Researcher: The target is the MbcA/ParS/Xre antitoxin family protein from Thioalkalivibrio.

Target sequence: MAEQNEIEVRVARIREKAAVIFEDPEKAEHWMRARNRVLEAAPIDLLDSDEGAEMVETVLHRIEHGVFS

Starting binder: PSAVERLKNVLEKNKDEEPLLVGNLLFAFYIKHVGDDDSNVSKEEKEEIKKIIIESLLKLGKDHPKEKEDLKEIAKDIYPEDKEEIDKLFKKI

Modelled complex:
Amino acid sequence: MAEQNEIEVRVARIREKAAVIFEDPEKAEHWMRARNRVLEAAPIDLLDSDEGAEMVETVLHRIEHGVFS
Amino acid sequence: PSAVERLKNVLEKNKDEEPLLVGNLLFAFYIKHVGDDDSNVSKEEKEEIKKIIIESLLKLGKDHPKEKEDLKEIAKDIYPEDKEEIDKLFKKI
Repeated sequence: MAEQNEIEVRVARIREKAAVIFEDPEKAEHWMRARNRVLEAAPIDLLDSDEGAEMVETVLHRIEHGVFS
Repeated sequence: PSAVERLKNVLEKNKDEEPLLVGNLLFAFYIKHVGDDDSNVSKEEKEEIKKIIIESLLKLGKDHPKEKEDLKEIAKDIYPEDKEEIDKLFKKI
């Protein structure tokens, strides 16, 4: 129960970060649900573990600084 | 700057990055700046952007054979209505 809440909070935080980076929640969701060839999964499917979530955040950081400057 | 100018800057900024990361950044670029109907990107610019993206992914696939299939799939993820044409282009490299 506490673990499920923590996962849900983390998912919501990462989705919000993507929405800020893409400046549009629909664009962010498109990215989150598309298979990502660097991650070898859709980002949304990696968020239920610490390692997967860190991988997603790292990719978002590189997008923010590599594309949106 | 125009969407075409932004794309050229993204490619120059990331020219030494790993090929799948470059492909991933092109996908993100497309989603943010090009893909929605409400974009300020003209039809002519969208056609030029498509040419640049596909040519970049083809060059990366030619230079990096291990990533060629993933780069082809990225191109199809960006342009799903052109899957057959993309398959043909990637066969030639």

Modeller: All structures here are predicted, and every verdict on binding comes from scoring their interfaces, not from measurement.

Researcher: The first trial is A28I with D77E. Binder A28, in helix 2, packs against target F22 and I63, while D77, in helix 4, forms a salt bridge with target R37.

Modeller: Predicted affinity decreases sharply, and no reliable pose emerges. Glutamate keeps the charge, so crowding by isoleucine is the likelier cause, though neither mutation is isolated.

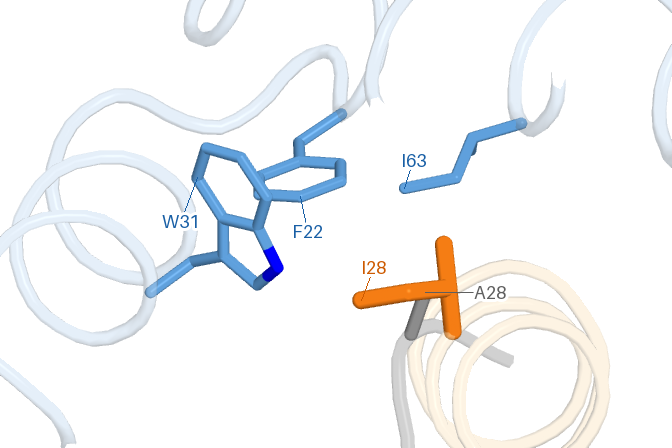
A28I beside target F22, W31 and I63, with the old side chain gray, the new one orange and target residues blue. In every panel, a dashed line is a polar contact in that particular model; some don't hold up in repeat predictions, and the text doesn't count them.

Researcher: What about D38R, S39D and N40G? None of these binder loop residues has a steady target contact.

Modeller: This is superior by the score and becomes the working design. R38 forms salt bridges with target D24 and E26, and D39 with target K27, while G40 makes no lasting contact. Binder D36 also loses a like-charge encounter with target D24. Matching the charges along this patch probably helps.

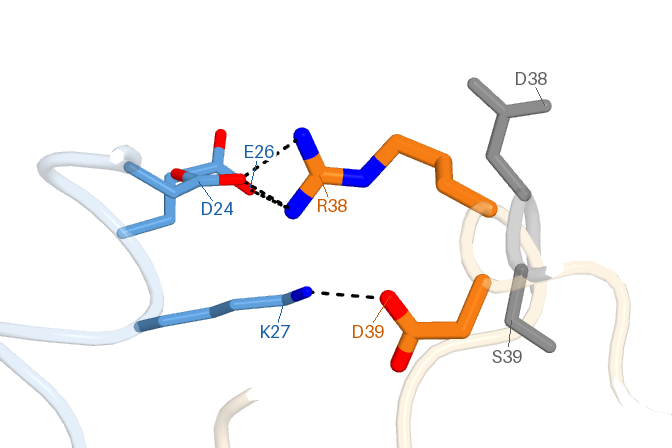
D38R and S39D with target D24, E26 and K27.

Researcher: Next come E18P, R38K and D39S, all in loops. E18 has no steady contact, while R38 and D39 make those salt bridges.

Modeller: Predicted affinity decreases. K38 reaches target D24 but not E26, and neither S39 nor P18 engages. Binder D36 picks up a salt bridge to target K27 but again sits near D24. Arginine's broad charged tip may span two acids better than lysine can.

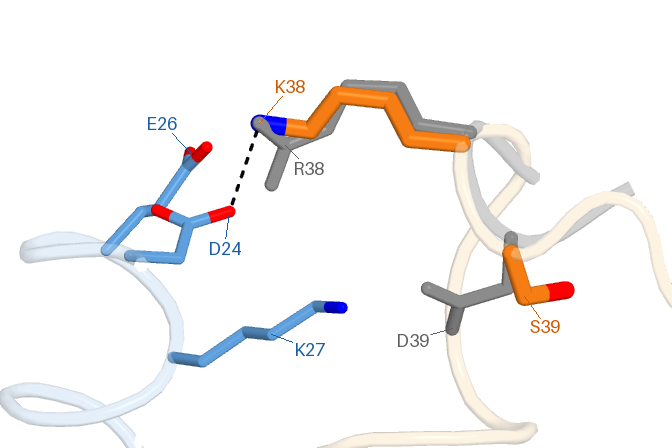
R38K and D39S with target D24, E26 and K27.

Researcher: And L20I, I31V and D39S? In helix 2, L20 grazes target V38, and I31 rests against target F22, K27, H30 and W31. D39 pairs with target K27.

Modeller: The variant is far inferior by the score. I20 gains contact with target R37, but the shorter V31 loses W31, and S39 loses the salt bridge. Looser packing and the missing charge could both contribute.

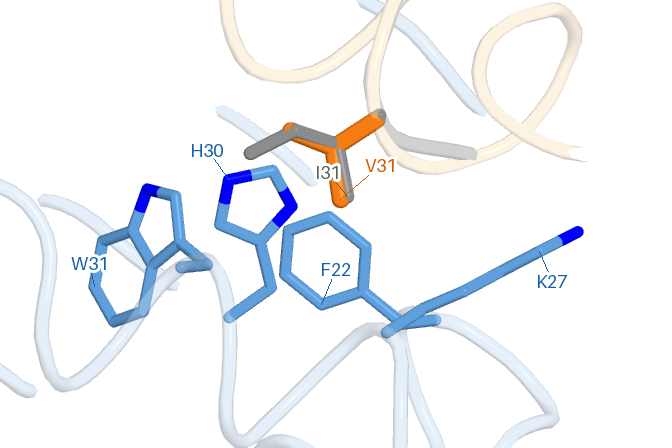
I31V among target F22, K27, H30 and W31.

Researcher: How do S42P, I49V and Y79F fare? I49 is in helix 3, the others are in loops, and none steadily touches the target.

Modeller: Predicted affinity is essentially unchanged, so the working design stays. The replacements make no regular target contact either.

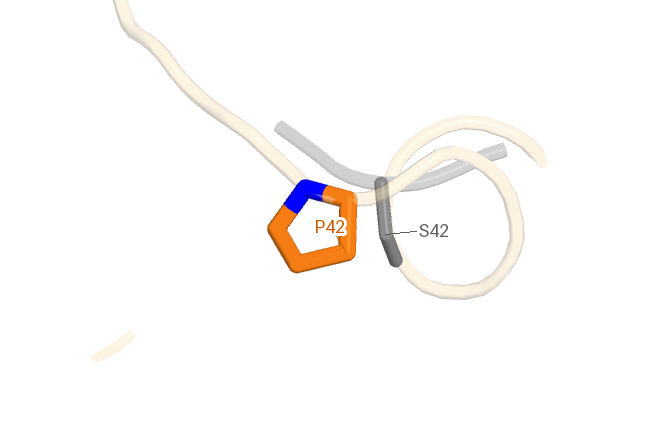
S42P, with no target residue close enough to draw.

Researcher: Now take A28K and E73T. A28 sits against target F22 and I63, and E73, in helix 4, against target R37.

Modeller: There is a large decrease in predicted affinity, with no dependable pose. Lysine would push a long, charged side chain into a hydrophobic spot, though E73T may share the blame.

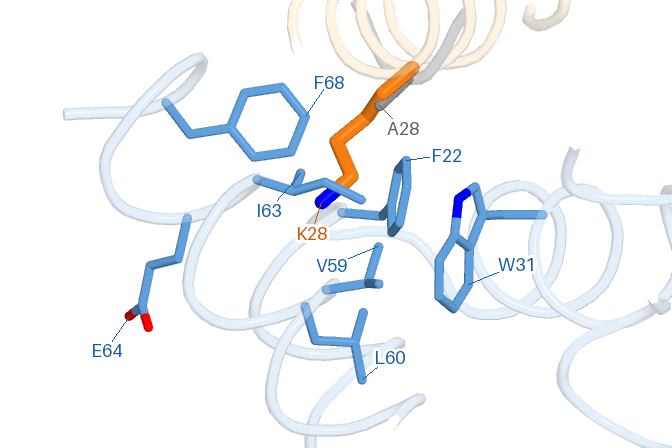
A28K overlaid on the working design's pose, near target F22, W31, I63 and E64.

Researcher: What follows from E17R and D77K? Binder E17, in a loop, forms a salt bridge with target R62, as D77 does with target R37.

Modeller: By the score this is much inferior, and its placement is uncertain. Both mutations put a positive charge opposite an arginine, presumably turning attraction into repulsion.

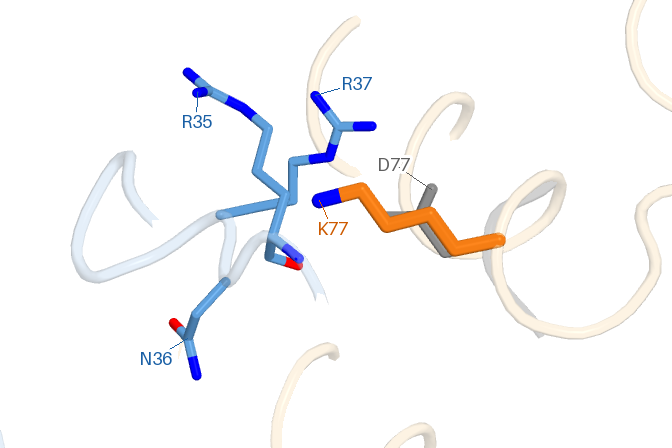
D77K overlaid on the working design's pose, near target R35, N36 and R37.

Researcher: Consider L20I, K32L and D36G. L20 brushes target V38. K32, in helix 2, contacts target F22, E23 and F68, with a salt bridge to E23 and hydrogen bonds to I21 and K27. Loop residue D36 leans on target K27, near the like-charged E26.

Modeller: Predicted affinity decreases steeply. I20 packs against target R37 and V38. L32 keeps the packing but loses the E23 salt bridge and I21 hydrogen bond, and G36 hardly reaches K27. Binder R38 loses both salt bridges, perhaps because glycine loosens its loop, and binder F29 leaves target V67.

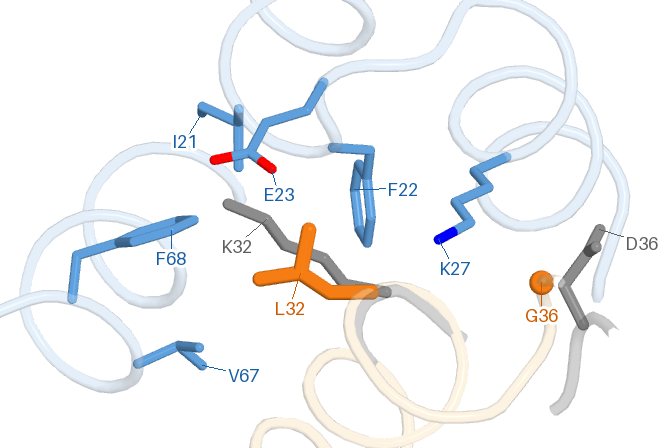
K32L and D36G near target I21, F22, E23, K27 and F68.

Researcher: What of N24E and H33N, both in helix 2? N24 hydrogen-bonds to target N36 and touches V38, while H33 skims target F68.

Modeller: Predicted affinity increases, and both mutations join the working design. E24 keeps the old contacts, packs against target N36 and adds a hydrogen bond to the backbone of R37. Binder L20 and D70 now meet R37, while E73 leaves it. N33 still only skims F68, so glutamate's longer reach is the likelier explanation.

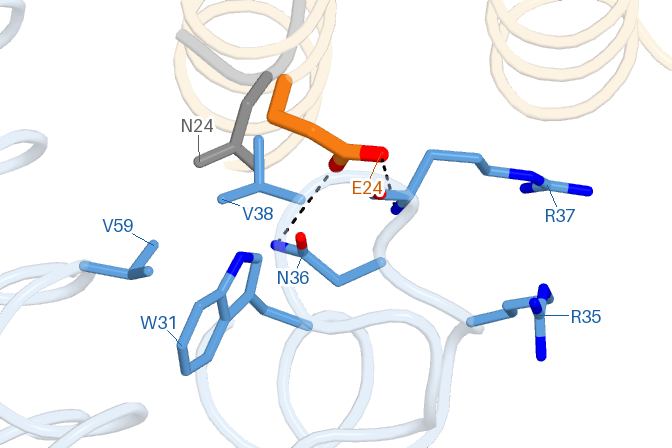
N24E beside target N36, R37 and V38.

Researcher: Then E24R with A28R? E24 holds the target's N36–V38 loop, and A28 faces target F22 and I63.

Modeller: It is far inferior by the score, without a trustworthy pose. R24 could not accept a backbone hydrogen bond as glutamate can, and R28 would probably be too bulky.

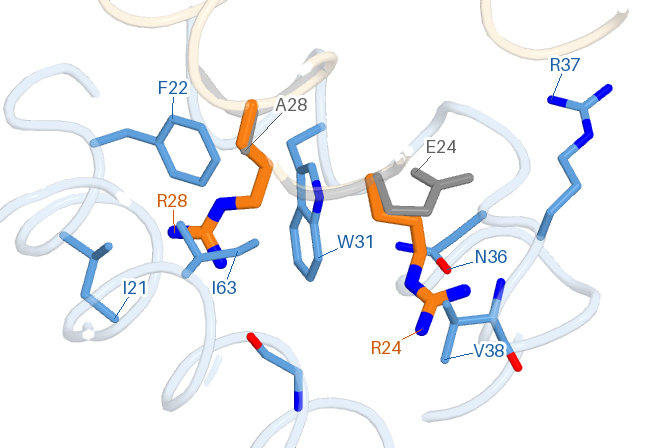
E24R and A28R overlaid on the working design's pose, near target F22, N36, R37 and I63.

Researcher: How about V22I in helix 2, with Y79F? Neither binder residue has a stable target contact.

Modeller: The score is about level, and neither mutation is kept. These conservative replacements gain no contacts.

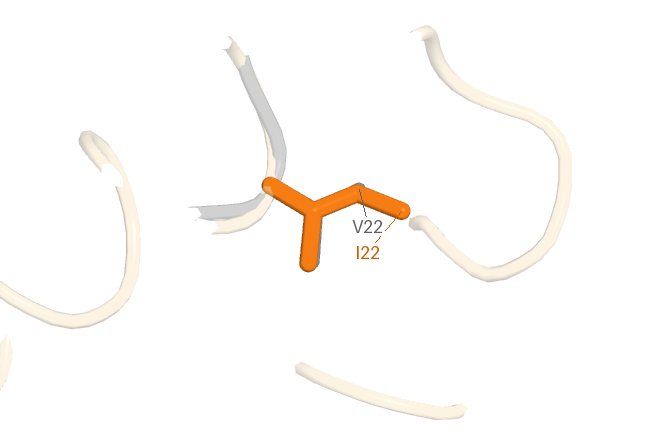
V22I, with no target residue near enough to show.

Researcher: Another trial pairs E24H with L25Y. E24 hydrogen-bonds to target N36 and R37, and its neighbour L25 packs against target I63 and V67.

Modeller: That is inferior by the score. H24 keeps the R37 backbone bond but loses the N36 bond and the V38 contact. Y25 retains leucine's partners and adds target R62. The weaker hold on the target loop may outweigh that addition.

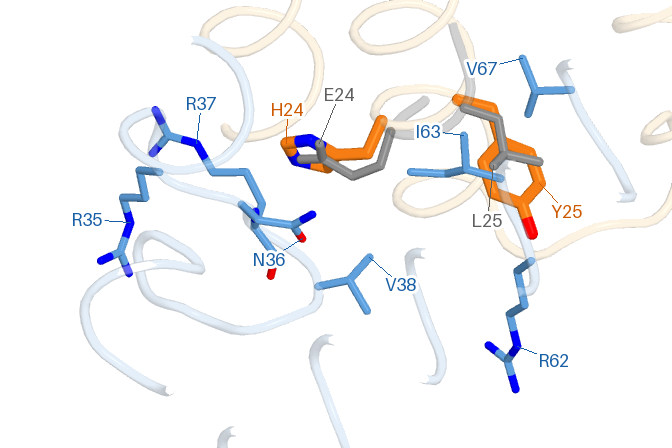
E24H and L25Y with target N36, R37, V38, R62, I63 and V67.

Researcher: What happens with E24M, F27W and D77R? E24 and D77 both engage target R37, and F27, in helix 2, lies against target W31 and A34.

Modeller: Predicted affinity decreases greatly, and no convincing pose is found. Methionine would give up glutamate's hydrogen bonds, tryptophan may crowd its site, and arginine would face another arginine. Their effects cannot be separated.

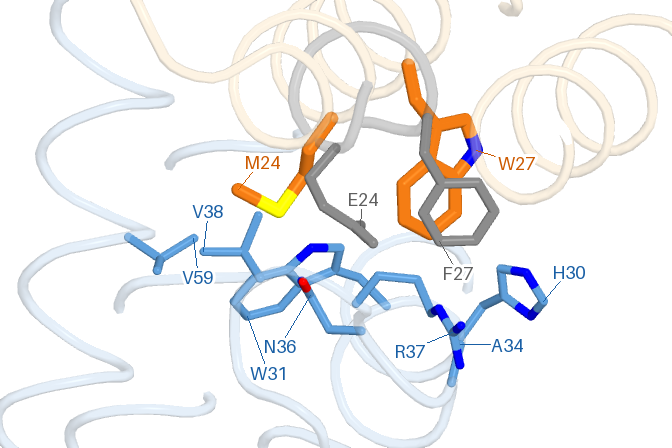
E24M and F27W overlaid on the working design's pose, near target W31, A34, N36 and R37.

Researcher: Take L21N, I31E and K32M, all in helix 2. L21 touches target V38 and R62, I31 sits among target F22, K27, H30 and W31, and K32 pairs with target E23.

Modeller: The result is inferior by the score. N21 hydrogen-bonds to target R62 but loses V38, and binder E17 loses its R62 salt bridge. E31 trades all its packing for a hydrogen bond to target H30. M32 finds hydrophobic neighbours but loses E23. The new contacts apparently do not repay the losses.

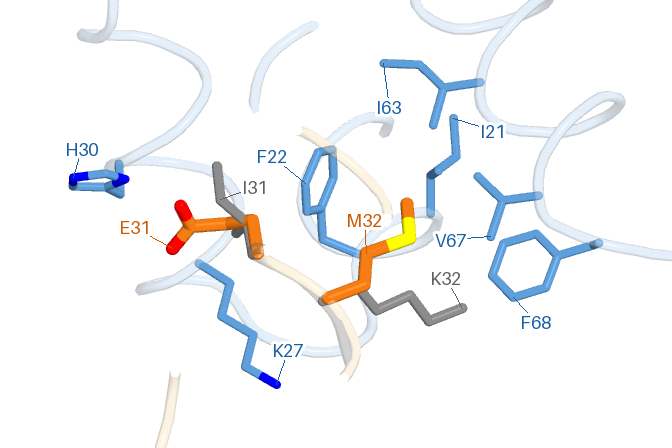
K32M and I31E near target I21, F22, K27, H30 and F68.

Researcher: And A28K with D70E? A28 contacts target F22 and I63, and D70, in helix 4, contacts target R37.

Modeller: Predicted affinity decreases heavily, leaving the pose unresolved. D70E is chemically mild, and every larger residue at binder position 28 accompanies this outcome, which suggests a tight fit there.

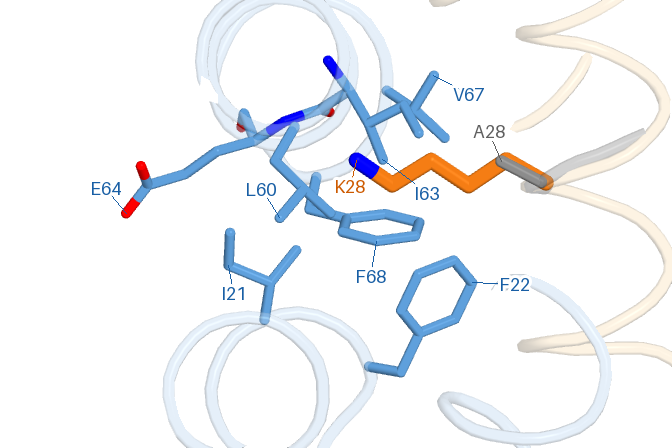
A28K overlaid on the working design's pose, near target F22, I63, E64 and F68.

Researcher: What about N14R and R38L? N14, in helix 1, hydrogen-bonds to the backbone of target G66, and R38 bridges target D24 and E26.

Modeller: Predicted affinity decreases. R14 bonds to the backbone of target H65 instead, while binder K13 loses its contacts with H65 and G66. L38 makes no steady contact, and losing both salt bridges plausibly contributes.

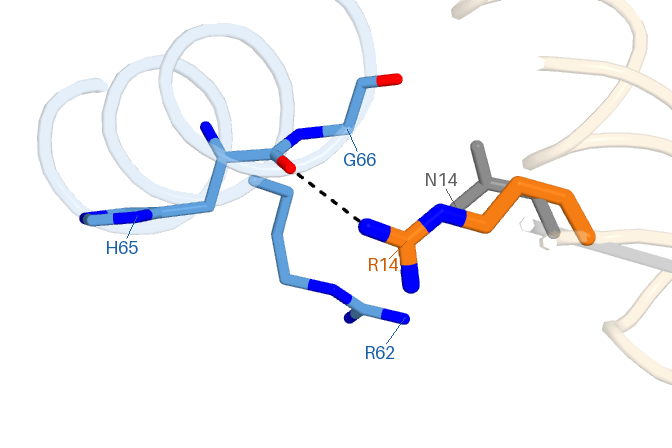
N14R with target R62, H65 and G66.

Researcher: Which design is best overall?

Modeller: The one carrying N24E, H33N, D38R, S39D and N40G. It is far superior to the start by the score, with a confidently predicted interface.

Final binder: PSAVERLKNVLEKNKDEEPLLVGELLFAFYIKNVGDDRDGVSKEEKEEIKKIIIESLLKLGKDHPKEKEDLKEIAKDIYPEDKEEIDKLFKKI

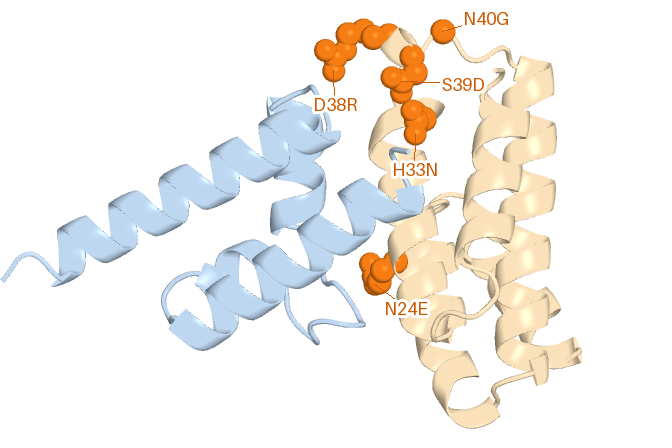
The final complex, with the target pale blue, the binder pale orange and side chains that differ from the start as orange spheres.

Researcher: What does this target want from a binder?

Modeller: The predictions favor a hydrophobic face on binder helix 2: L25 and F29 against target V67, F27 and I31 against target W31, and a small A28 against target F22 and I63.

Around that face, they favor matched charges: binder E17 opposite target R62, K32 opposite E23, R38 opposite D24 and E26, D39 opposite K27, and D77 opposite R37. Binder E24 hydrogen-bonds to the target's N36–V38 loop, while binder K13 and N14 hold the backbone of target H65 and G66.

They disfavor bulk at binder position 28, a shorter or charged residue at 31, positive charges facing the target's arginines, and giving up the salt bridges at 32, 38 and 39. Because the mutations come in groups, each of these single-position preferences is an inference.